An isoleucine on a short helix, flanked by strands, marks the site where a nanobody meets our target, a DNA breaking-rejoining protein. The structures are computed rather than measured, as is every verdict on whether a mutation strengthens, weakens or preserves binding.

Target: MRKITKTLLLSTLISATSFTIYAKNTEQKVNFLQSSPHTTLTGKFQGYDDVRYRVYAKKGQILKFDINSLGNLAYINIFAPGKKPGKDNALLIGSTIGFKGELTLPVDGDYIIQVYQMRNSARKNKTVKYTLDLELLSKVKQ

Starting nanobody: DVQLVESGGGLVQPGGSLRLSCAASESIPSNRAMAWYRQGPGEQRELVAVILNEYVKKYADSVKGRFTISRDNAKNMVYLLMSNLRPEDTAVYYCNRYRGGPWGQGTQVTVSS

Predicted complex (target, then binder):
């Protein structure tokens, strides 16, 4: 049984410490200020859980990322609008590209950035704390 | 293992252009990142460009804006279009899987007046 509500948790109420059998994921919208193309996101997750960020962007913009975590356990995948982790192939595969990189965005819409750990560390139920730096840049001629 | 054969090198004047080709002996998985490297006289081999797909590419700072990596999975090909070539681009160029090996013979690019 899982509830996704304001986590404000009253420590006493939460005895939920014993409850979860399935991986959970959370999703947050990322906003870039018009004058600031950069944002830093921090978070944590455990085991097979993942954290998802939704980023609206336009075709031709460049999204740069740099993810850091102790032991290099955190990776990202990026999914095109309308595609979802666990159902669809990622547009950018962090385990292949590495912890920093960029992509040219193919279409307008909401992209999903999934932060996760590889199966080897996930099955050991490792807790991962990470910092994810994102930049969303206007089209630039190359 | 997939064999990779580089071609398209040659002698070119500064400011000129060349297109390098990398032919794979069999299909390259669409989720496998491919790369071009180069090794200049007396230098260590360095990464030039990486491609996962047409939207996900990386370039060394020294070539950004001048070189373009591309791939054609239907033809088992990886390309490097080099424009505005400079004498310091003179090197043997190698194609490989990103962070992979072993290395082929490469193709020589010489930029000289």
């Amino acid at each position: 049984m899982r509830k996704i509500t304001k986590t404000l948790l009253l420590s006493t109420l939460i005895s939920a410490t014993s409850f979860t059998i399935y991986a959970k994921n959370t999703e947050q919208k990322v906003n870039f200020l018009q004058s600031s193309p950069h944002t830093t996101l921090t978070g944590k997750f455990q085991g097979y859980d993942d954290v998802r960020y939704r980023v609206y962007a336009k075709k031709g913009q460049i999204l740069k990322f740099d993810i850091n975590s102790l032991g290099n356990l955190a990776y990202i995948n990026i999914f095109a609008p309308g595609k979802k982790p666990g159902k669809d192939n990622a547009l950018l595969i962090g385990s292949t590209i590495g912890f920093k990189g960029e992509l040219t965005l193919p279409v307008d819409g909401d992209y999903i950035i999934q932060v996760y750990q590889m199966r080897n560390s996930a099955r050991k139920n490792k807790t991962v704390k990470y910092t994810l730096d994102l930049e969303l840049l206007s089209k630039v001629k190359q | 293992d997939v064999q990779l054969v580089e071609s398209g090198g040659g002698l070119v004047q500064p400011g000129g252009s060349l297109r390098l080709s990398c032919a794979a002996s069999e299909s390259i998985p669409s989720n496998r990142a491919m790369a071009w490297y180069r090794q200049g006289p007396g230098e260590q081999r360095e990464l030039v460009a990486v491609i996962l797909n047409e939207y996900v590419k990386k370039y060394a700072d020294s070539v950004k804006g001048r070189f373009t990596i591309s791939r054609d999975n239907a033809k088992n090909m990886v390309y490097l279009l080099m424009s505005n070539l400079r004498p310091e681009d003179t090197a043997v160029y190698y194609c490989n899987r990103y962070r992979g090996g072993p290395w082929g013979q490469g193709t020589q690019v010489t930029v000289s007046s």

Numbering runs sequentially along each chain, not by an antibody scheme. That isoleucine is the target's Ile97, and the binder approaches it through CDR2. Binder Leu52 rests on the target's Ile93 and Ile97, and Val56 on its Leu92, Ile97 and Leu103. Binder Asn53 hydrogen-bonds to the target's Leu91 backbone, while Tyr55 lies against its Leu91 and Pro106 and pairs backbones with its Thr104. This design is our first lead.

## Trial 1: positions 52 and 98

Do L52Q and Y98V improve, impair or maintain binding?

Result: They likely improve it greatly, and the variant becomes the current lead. In CDR2, Leu52 offers only nonpolar contact. Gln52 packs against the target's Leu92 and Ile93 and hydrogen-bonds to its Leu91 and Ile93 backbone, so an amide plausibly suits this exposed main chain. In CDR3, Val98 settles against the target's Thr96, which tyrosine only grazes. Binder Lys58 also reaches the target's Lys100 backbone. The two mutations share the credit.

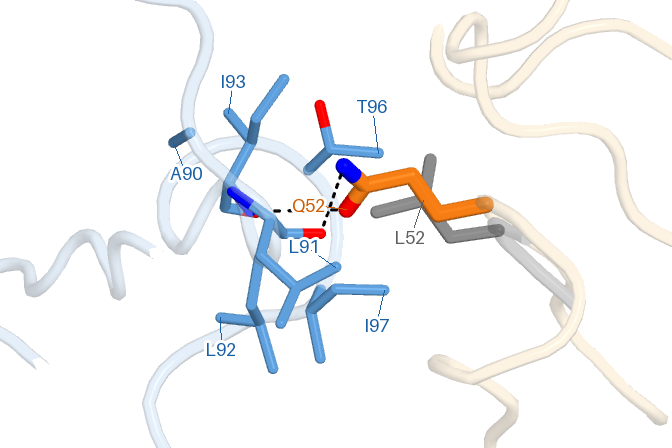
L52Q near the target's Leu91, Ile93 and Ile97, with the old side chain gray, the new one orange and target residues blue. These views use one predicted model apiece and draw its polar contacts as dashes; the text goes by what most predictions agree on, which may be fewer bonds.

## Trial 2: positions 57, 58 and 98

Are K57R, K58R and V98H worth making?

Result: Probably, yes. A gain in binding is predicted, and all three enter the current lead. In CDR2, Arg57 pairs backbones with the target's Glu102, which lysine hardly touches. Arg58 keeps lysine's bond to the target's Ile97 backbone but trades the Lys100 bond for packing. His98 replaces valine's packing with a hydrogen bond to the target's Thr96 backbone. Binder Val50 and Tyr59 now meet the target's Ile97 and Glu102 respectively, though Val56 leaves its Leu103. Closer strand pairing may explain the gain.

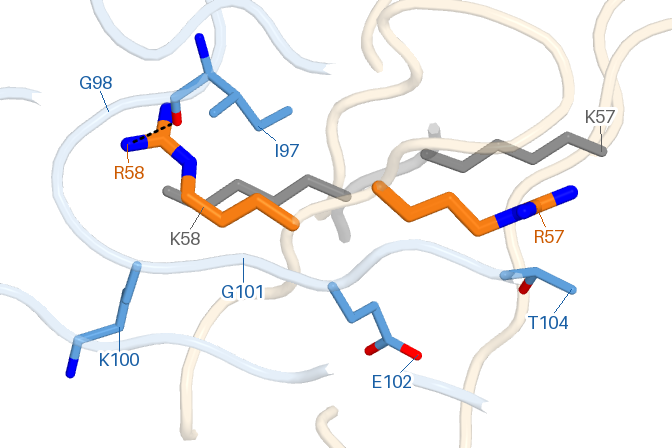
K58R and K57R beside the target's Ile97, Lys100 and Glu102.

## Trial 3: positions 55, 57 and 58

Should Y55Q, R57I and R58Y be avoided?

Result: Yes, predicted binding drops, so the current lead stays. Gln55 preserves tyrosine's contacts, but Ile57 loses the pairing with the target's Glu102, and Tyr58 gives up arginine's hold on its Ile97 and Lys100. New CDR1 contacts with the target's Ile93 and Thr96 apparently cannot compensate.

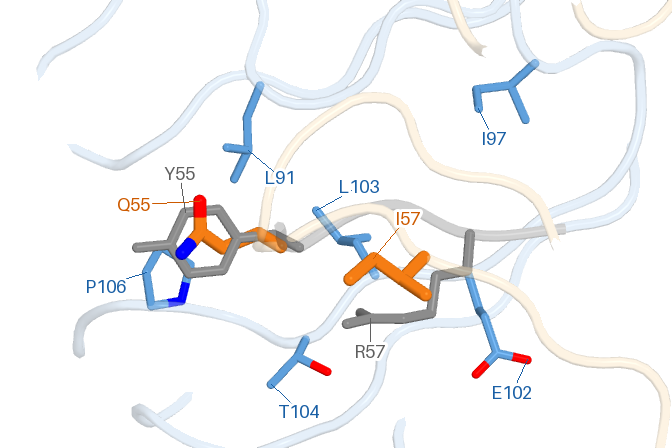
Y55Q and R57I near the target's Leu91, Glu102, Thr104 and Pro106.

## Trial 4: positions 33, 55 and 57

Would a variant with A33S, Y55S and R57K beat the current lead?

Result: Probably not; it is predicted to fall far short. No reliable pose emerges, so we can reason only from the old contacts. Serine is too small to cover the target's Leu91 and Pro106 as Tyr55 does, and lysine may weaken the pairing with its Glu102. Ala33, in CDR1, has little contact to lose.

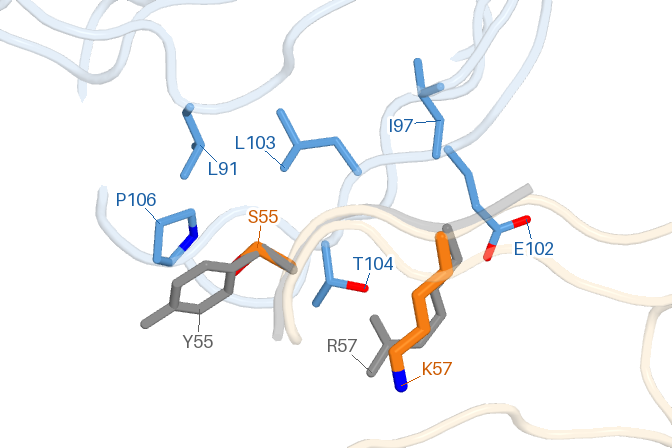
Y55S and R57K with the target's Leu91, Glu102 and Pro106.

## Trial 5: positions 57 and 58

Are R57T and R58W likely to hurt the interaction?

Result: Yes, a large loss is predicted, with no dependable pose. The current lead's arginines bond to the target's Glu102 and Ile97 backbone. Short threonine and bulky tryptophan may be unable to preserve that arrangement.

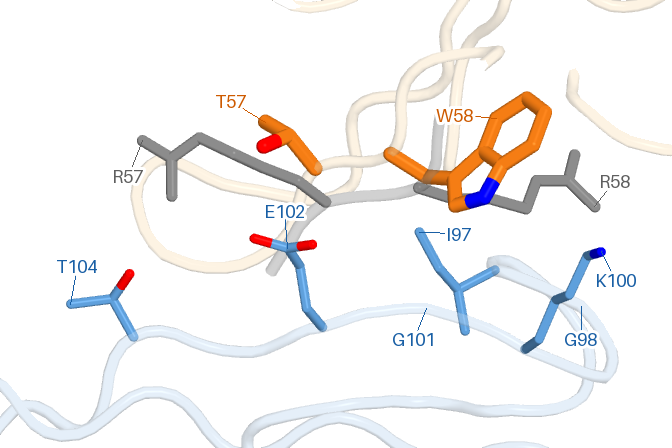
R58W and R57T with the target's Ile97, Lys100 and Glu102.

## Trial 6: positions 57, 58 and 98

What do R57M, R58K and H98G do to binding?

Result: They likely impair it severely. Lys58 still bonds to the target's Ile97 backbone and adds Lys100, but Met57 and the unchanged Tyr55 lose their pairing with the target's Glu102 and Thr104. Gly98, lacking a side chain, lets go of the target's Thr96. The binder seems to loosen along both strand and helix.

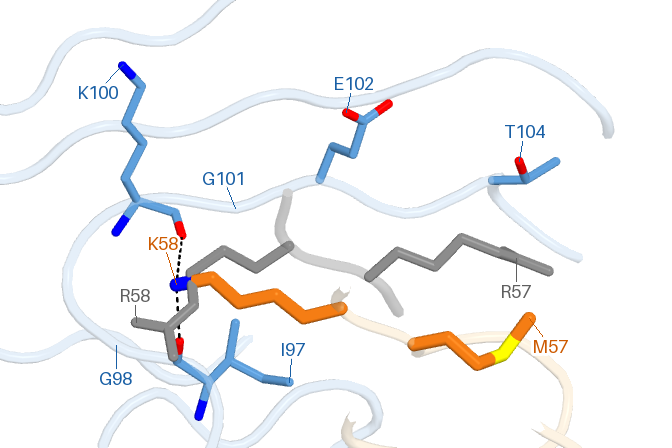
R58K and R57M near the target's Ile97, Lys100, Glu102 and Thr104.

## Trial 7: positions 55 and 59

Is it worth trying Y55M with Y59G?

Result: Probably not; binding is predicted to fall sharply, and the placement is uncertain. One tyrosine lies on the target's Leu91 and Pro106, the other on its Glu102. Removing both rings may cost packing, and glycine may make the binder's strand too flexible.

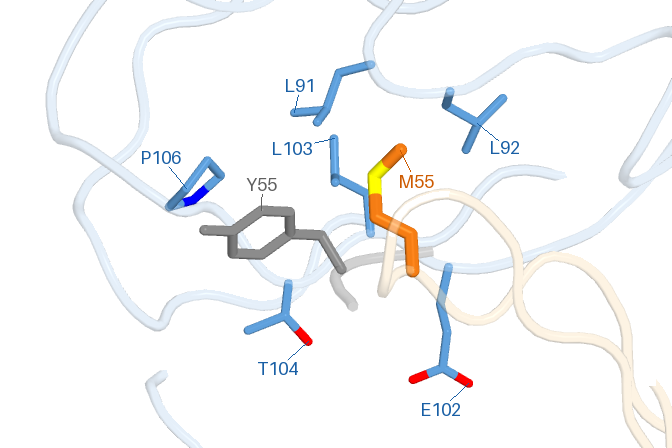
Y55M by the target's Leu91, Thr104 and Pro106, with the variant laid onto the earlier pose.

## Trial 8: positions 33, 50 and 56

Should we steer clear of A33R, V50I and V56R?

Result: Yes, predicted binding plunges, and no convincing complex forms. In the current lead both valines touch the target's Ile97, Val56 also meets its Leu92, and Ala33 skims its Thr96. Every replacement is larger, so crowding is plausible, and Arg56 would bring charge to a hydrophobic patch.

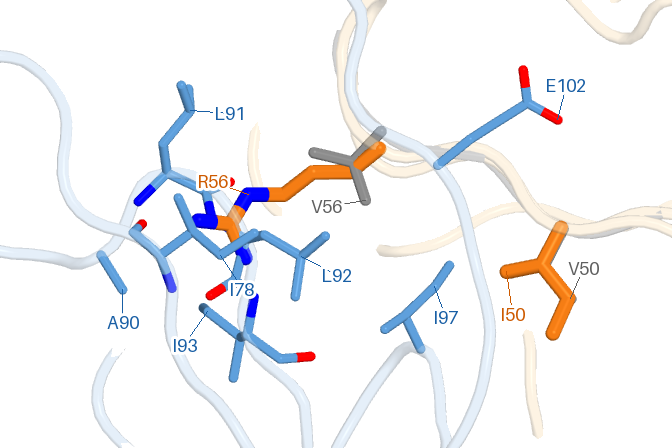
V56R and V50I by the target's Leu92 and Ile97, with the variant laid onto the earlier pose.

## Trial 9: positions 50 and 59

If built, would the V50A and Y59L variant outdo the current lead?

Result: Probably not; its computed binding is far weaker and its pose unresolved. Alanine may not reach the target's Ile97 as Val50 does, and leucine lacks the flat ring that Tyr59 lays on its Glu102. Either could be responsible.

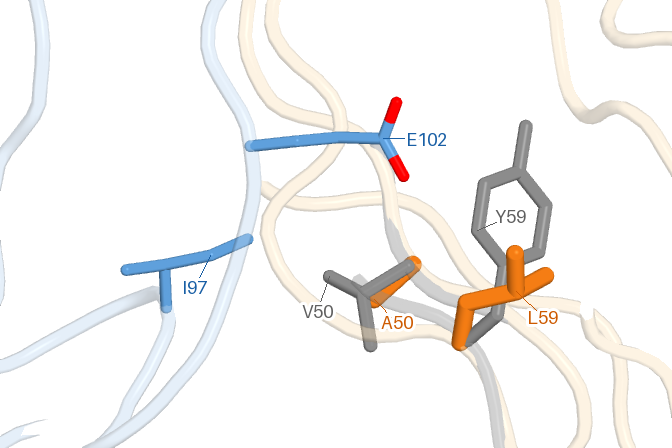
V50A and Y59L by the target's Ile97 and Glu102, with the variant laid onto the earlier pose.

## Trial 10: positions 52 and 99

Would Q52D and R99Y harm the interaction?

Result: Yes, they likely weaken it. In CDR3, Tyr99 keeps arginine's bond to the target's Ser95 backbone and adds one to Thr96. Asp52, however, loses glutamine's packing and its bonds to the target's Leu91 and Ile93. Aspartate is shorter and cannot donate hydrogen bonds to backbone carbonyls, making it the likelier cause.

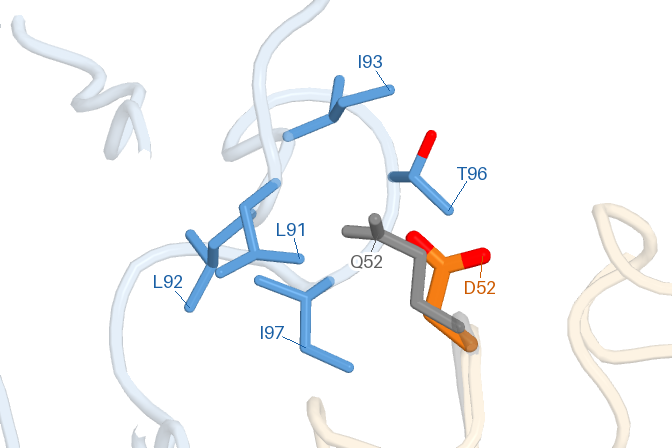
Q52D near the target's Leu91, Ile93, Thr96 and Ile97.

## Trial 11: positions 30 and 59

Do S30D and Y59F raise, lower or preserve binding?

Result: They likely raise it, and both join the current lead. Neither serine nor aspartate at CDR1 position 30 makes lasting contact. Phe59 keeps the ring without the hydroxyl and touches the target's Glu102 less than tyrosine does. The contacts do not explain this gain.

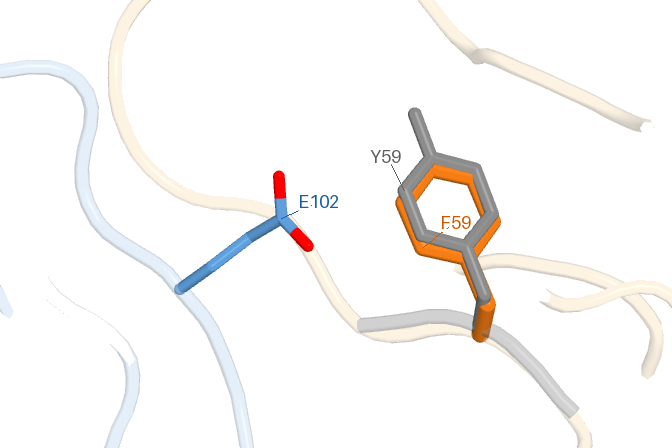
Y59F beside the target's Glu102.

## Trial 12: positions 57 and 58

Would R57K and R58K pay off?

Result: Probably not; a steep fall in binding is predicted. Lys58 bonds to the target's Ile97 and Lys100 backbone, but Lys57 loses the pairing with its Glu102. Binder Val50 leaves the target's Ile97, and Gln52 and Arg99 lose their bonds to its Leu91 and Ser95. Charge is unchanged, so arginine's longer reach or flat guanidinium probably matters at one or both positions.

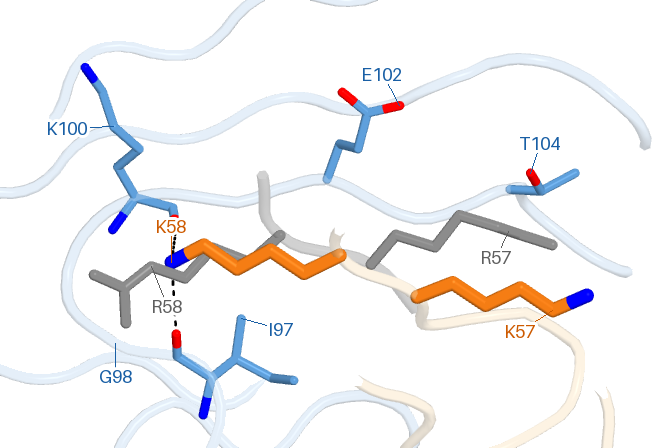
R58K and R57K near the target's Ile97, Lys100 and Glu102.

## Trial 13: positions 57, 58 and 59

Are R57H, R58G and F59E best avoided?

Result: Yes, modelled binding drops heavily. His57 keeps the pairing with the target's Glu102 and even adds packing and a hydrogen bond. But Gly58 loses arginine's grip on the target's Ile97, and Glu59 loses the ring's light touch on its like-charged Glu102. Strand pairing alone appears insufficient.

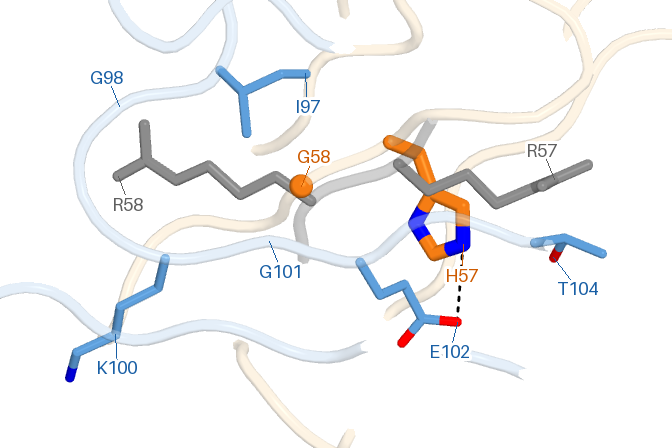
R57H and R58G near the target's Ile97, Gly101 and Glu102.

## Trial 14: positions 33 and 57

Would a design carrying A33F and R57P surpass the current lead?

Result: Probably not; it is predicted to trail far behind. The binder adopts a different pose, with Phe33 on the target's Pro37 and Leu137, whereas alanine sits near its Thr96. Pro57 makes no stable contact. Proline has no backbone NH, which could disrupt the pairing with the target's Glu102.

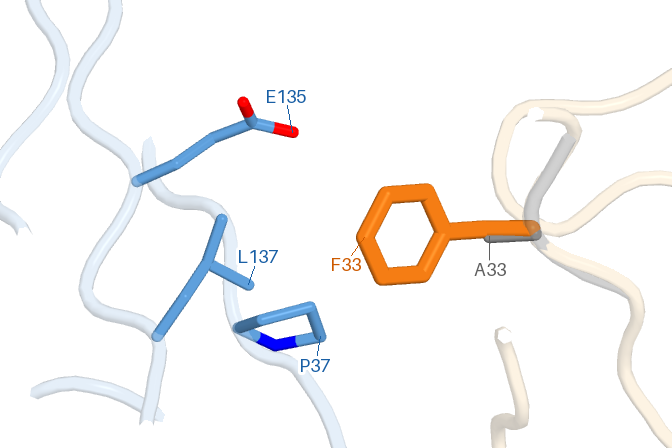
A33F by the target's Pro37 and Leu137, with the old binder laid onto the new pose.

## Trial 15: positions 57, 58 and 99

Will R57M, R58K and R99L weaken the interaction?

Result: Yes, a large drop is expected. Met57 again loses the pairing with the target's Glu102, while Lys58 bonds to its Ile97 and Lys100. Leucine's side chain cannot replace the bond from Arg99 to the target's Ser95. As in trial 12, binder Val50 and Gln52 lose contacts, suggesting a similar shift.

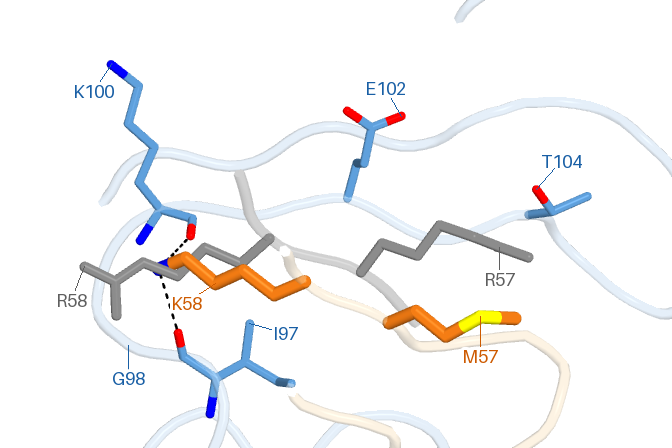
R58K and R57M beside the target's Ile97, Lys100 and Glu102.

## Trial 16: positions 31, 56 and 58

How does binding fare with N31K, V56M and R58Y?

Result: It likely suffers greatly, and no trustworthy pose is found. Asn31, in CDR1, only brushes the target's Leu91. Methionine may crowd the space Val56 fills against the target's Leu92 and Ile97, and tyrosine at 58 already fails to hold that Ile97 in trial 3.

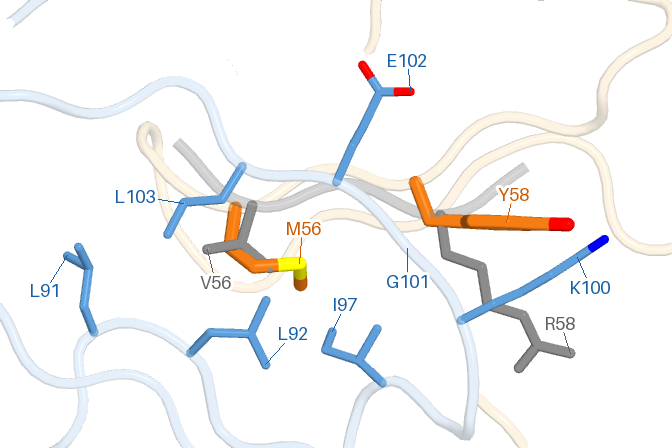
V56M and R58Y with the target's Leu92, Ile97 and Lys100.

## Trial 17: positions 33 and 59

Are A33Y and F59N worth a try?

Result: Probably not; binding is predicted to fall substantially. Tyr33 turns alanine's faint contact with the target's Thr96 into packing and a hydrogen bond, and binder Arg57 gains a salt bridge to its Glu102 and a bond to its Thr104. Against this, Asn59 makes no lasting contact and binder Arg99 releases the target's Ser95. The contacts do not readily explain so large a loss.

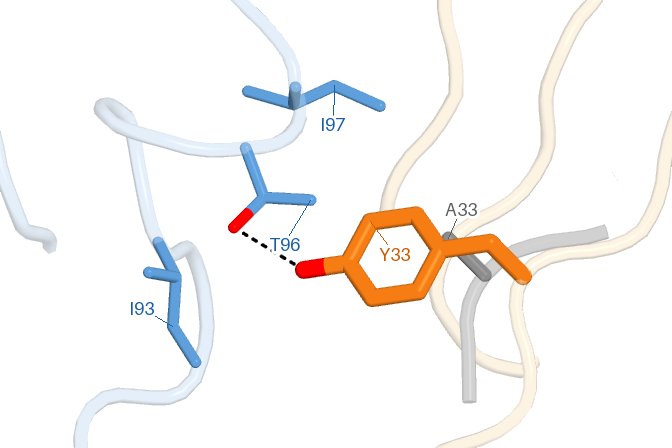
A33Y near the target's Ile93, Thr96 and Ile97.

## Trial 18: positions 52 and 99

Should Q52Y and R99Y be left out?

Result: Yes, predicted binding falls a long way, without a credible pose. Tyr99 can replace arginine's bond to the target's Ser95, as trial 10 shows, so suspicion falls on Tyr52. Its ring may not fit where glutamine reaches the target's Leu91 and Ile93 backbone.

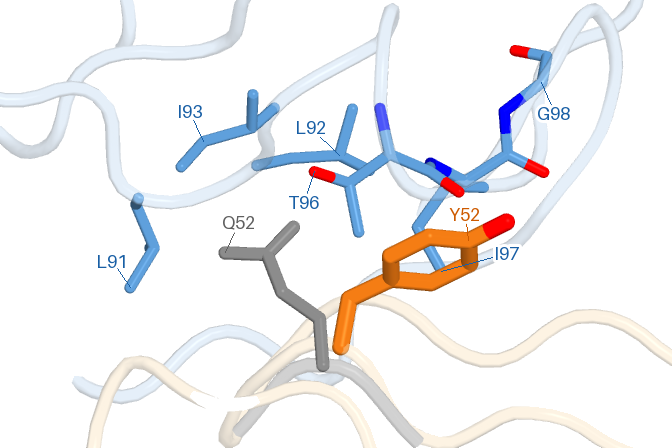
Q52Y by the target's Leu91, Ile93 and Ile97, with the variant laid onto the earlier pose.

## What this target wants

The best design comes from trial 11 and carries S30D, L52Q, K57R, K58R, Y59F and Y98H. It is predicted to bind far better than the start, through a confidently modelled interface.

Final nanobody: DVQLVESGGGLVQPGGSLRLSCAASESIPDNRAMAWYRQGPGEQRELVAVIQNEYVRRFADSVKGRFTISRDNAKNMVYLLMSNLRPEDTAVYYCNRHRGGPWGQGTQVTVSS

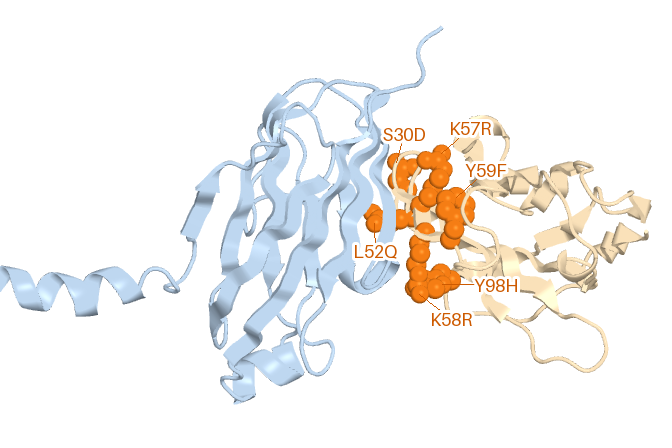
The final complex, with the target pale blue, the binder pale orange and side chains that differ from the start as orange spheres.

The predictions favor a binder that surrounds the target's Ile97 with compact hydrophobic side chains and hydrogen-bonds to the exposed backbone nearby. CDR2 carries most of this interface. Val50 and Val56 supply the packing, Gln52 and Asn53 offer amides to the target's Leu91 stretch, and Arg58 holds the Ile97 backbone. Binder Tyr55 and Arg57 pair with the target's strand at Thr104 and Glu102, with the tyrosine also covering its Pro106.

Around that core, the models favor hydrogen-bond donors in CDR3, with His98 and Arg99 reaching the target's Thr96 and Ser95. They retain a small residue at binder position 33, an aromatic ring at 59, and framework Asp61 in a salt bridge with the target's Lys100.

Since mutations always arrive in groups, single-position preferences remain inferences. The predictions argue against resizing the valines, putting aspartate or tyrosine at 52, dropping the ring at 59, and replacing the arginine pair at 57 and 58, even with lysines.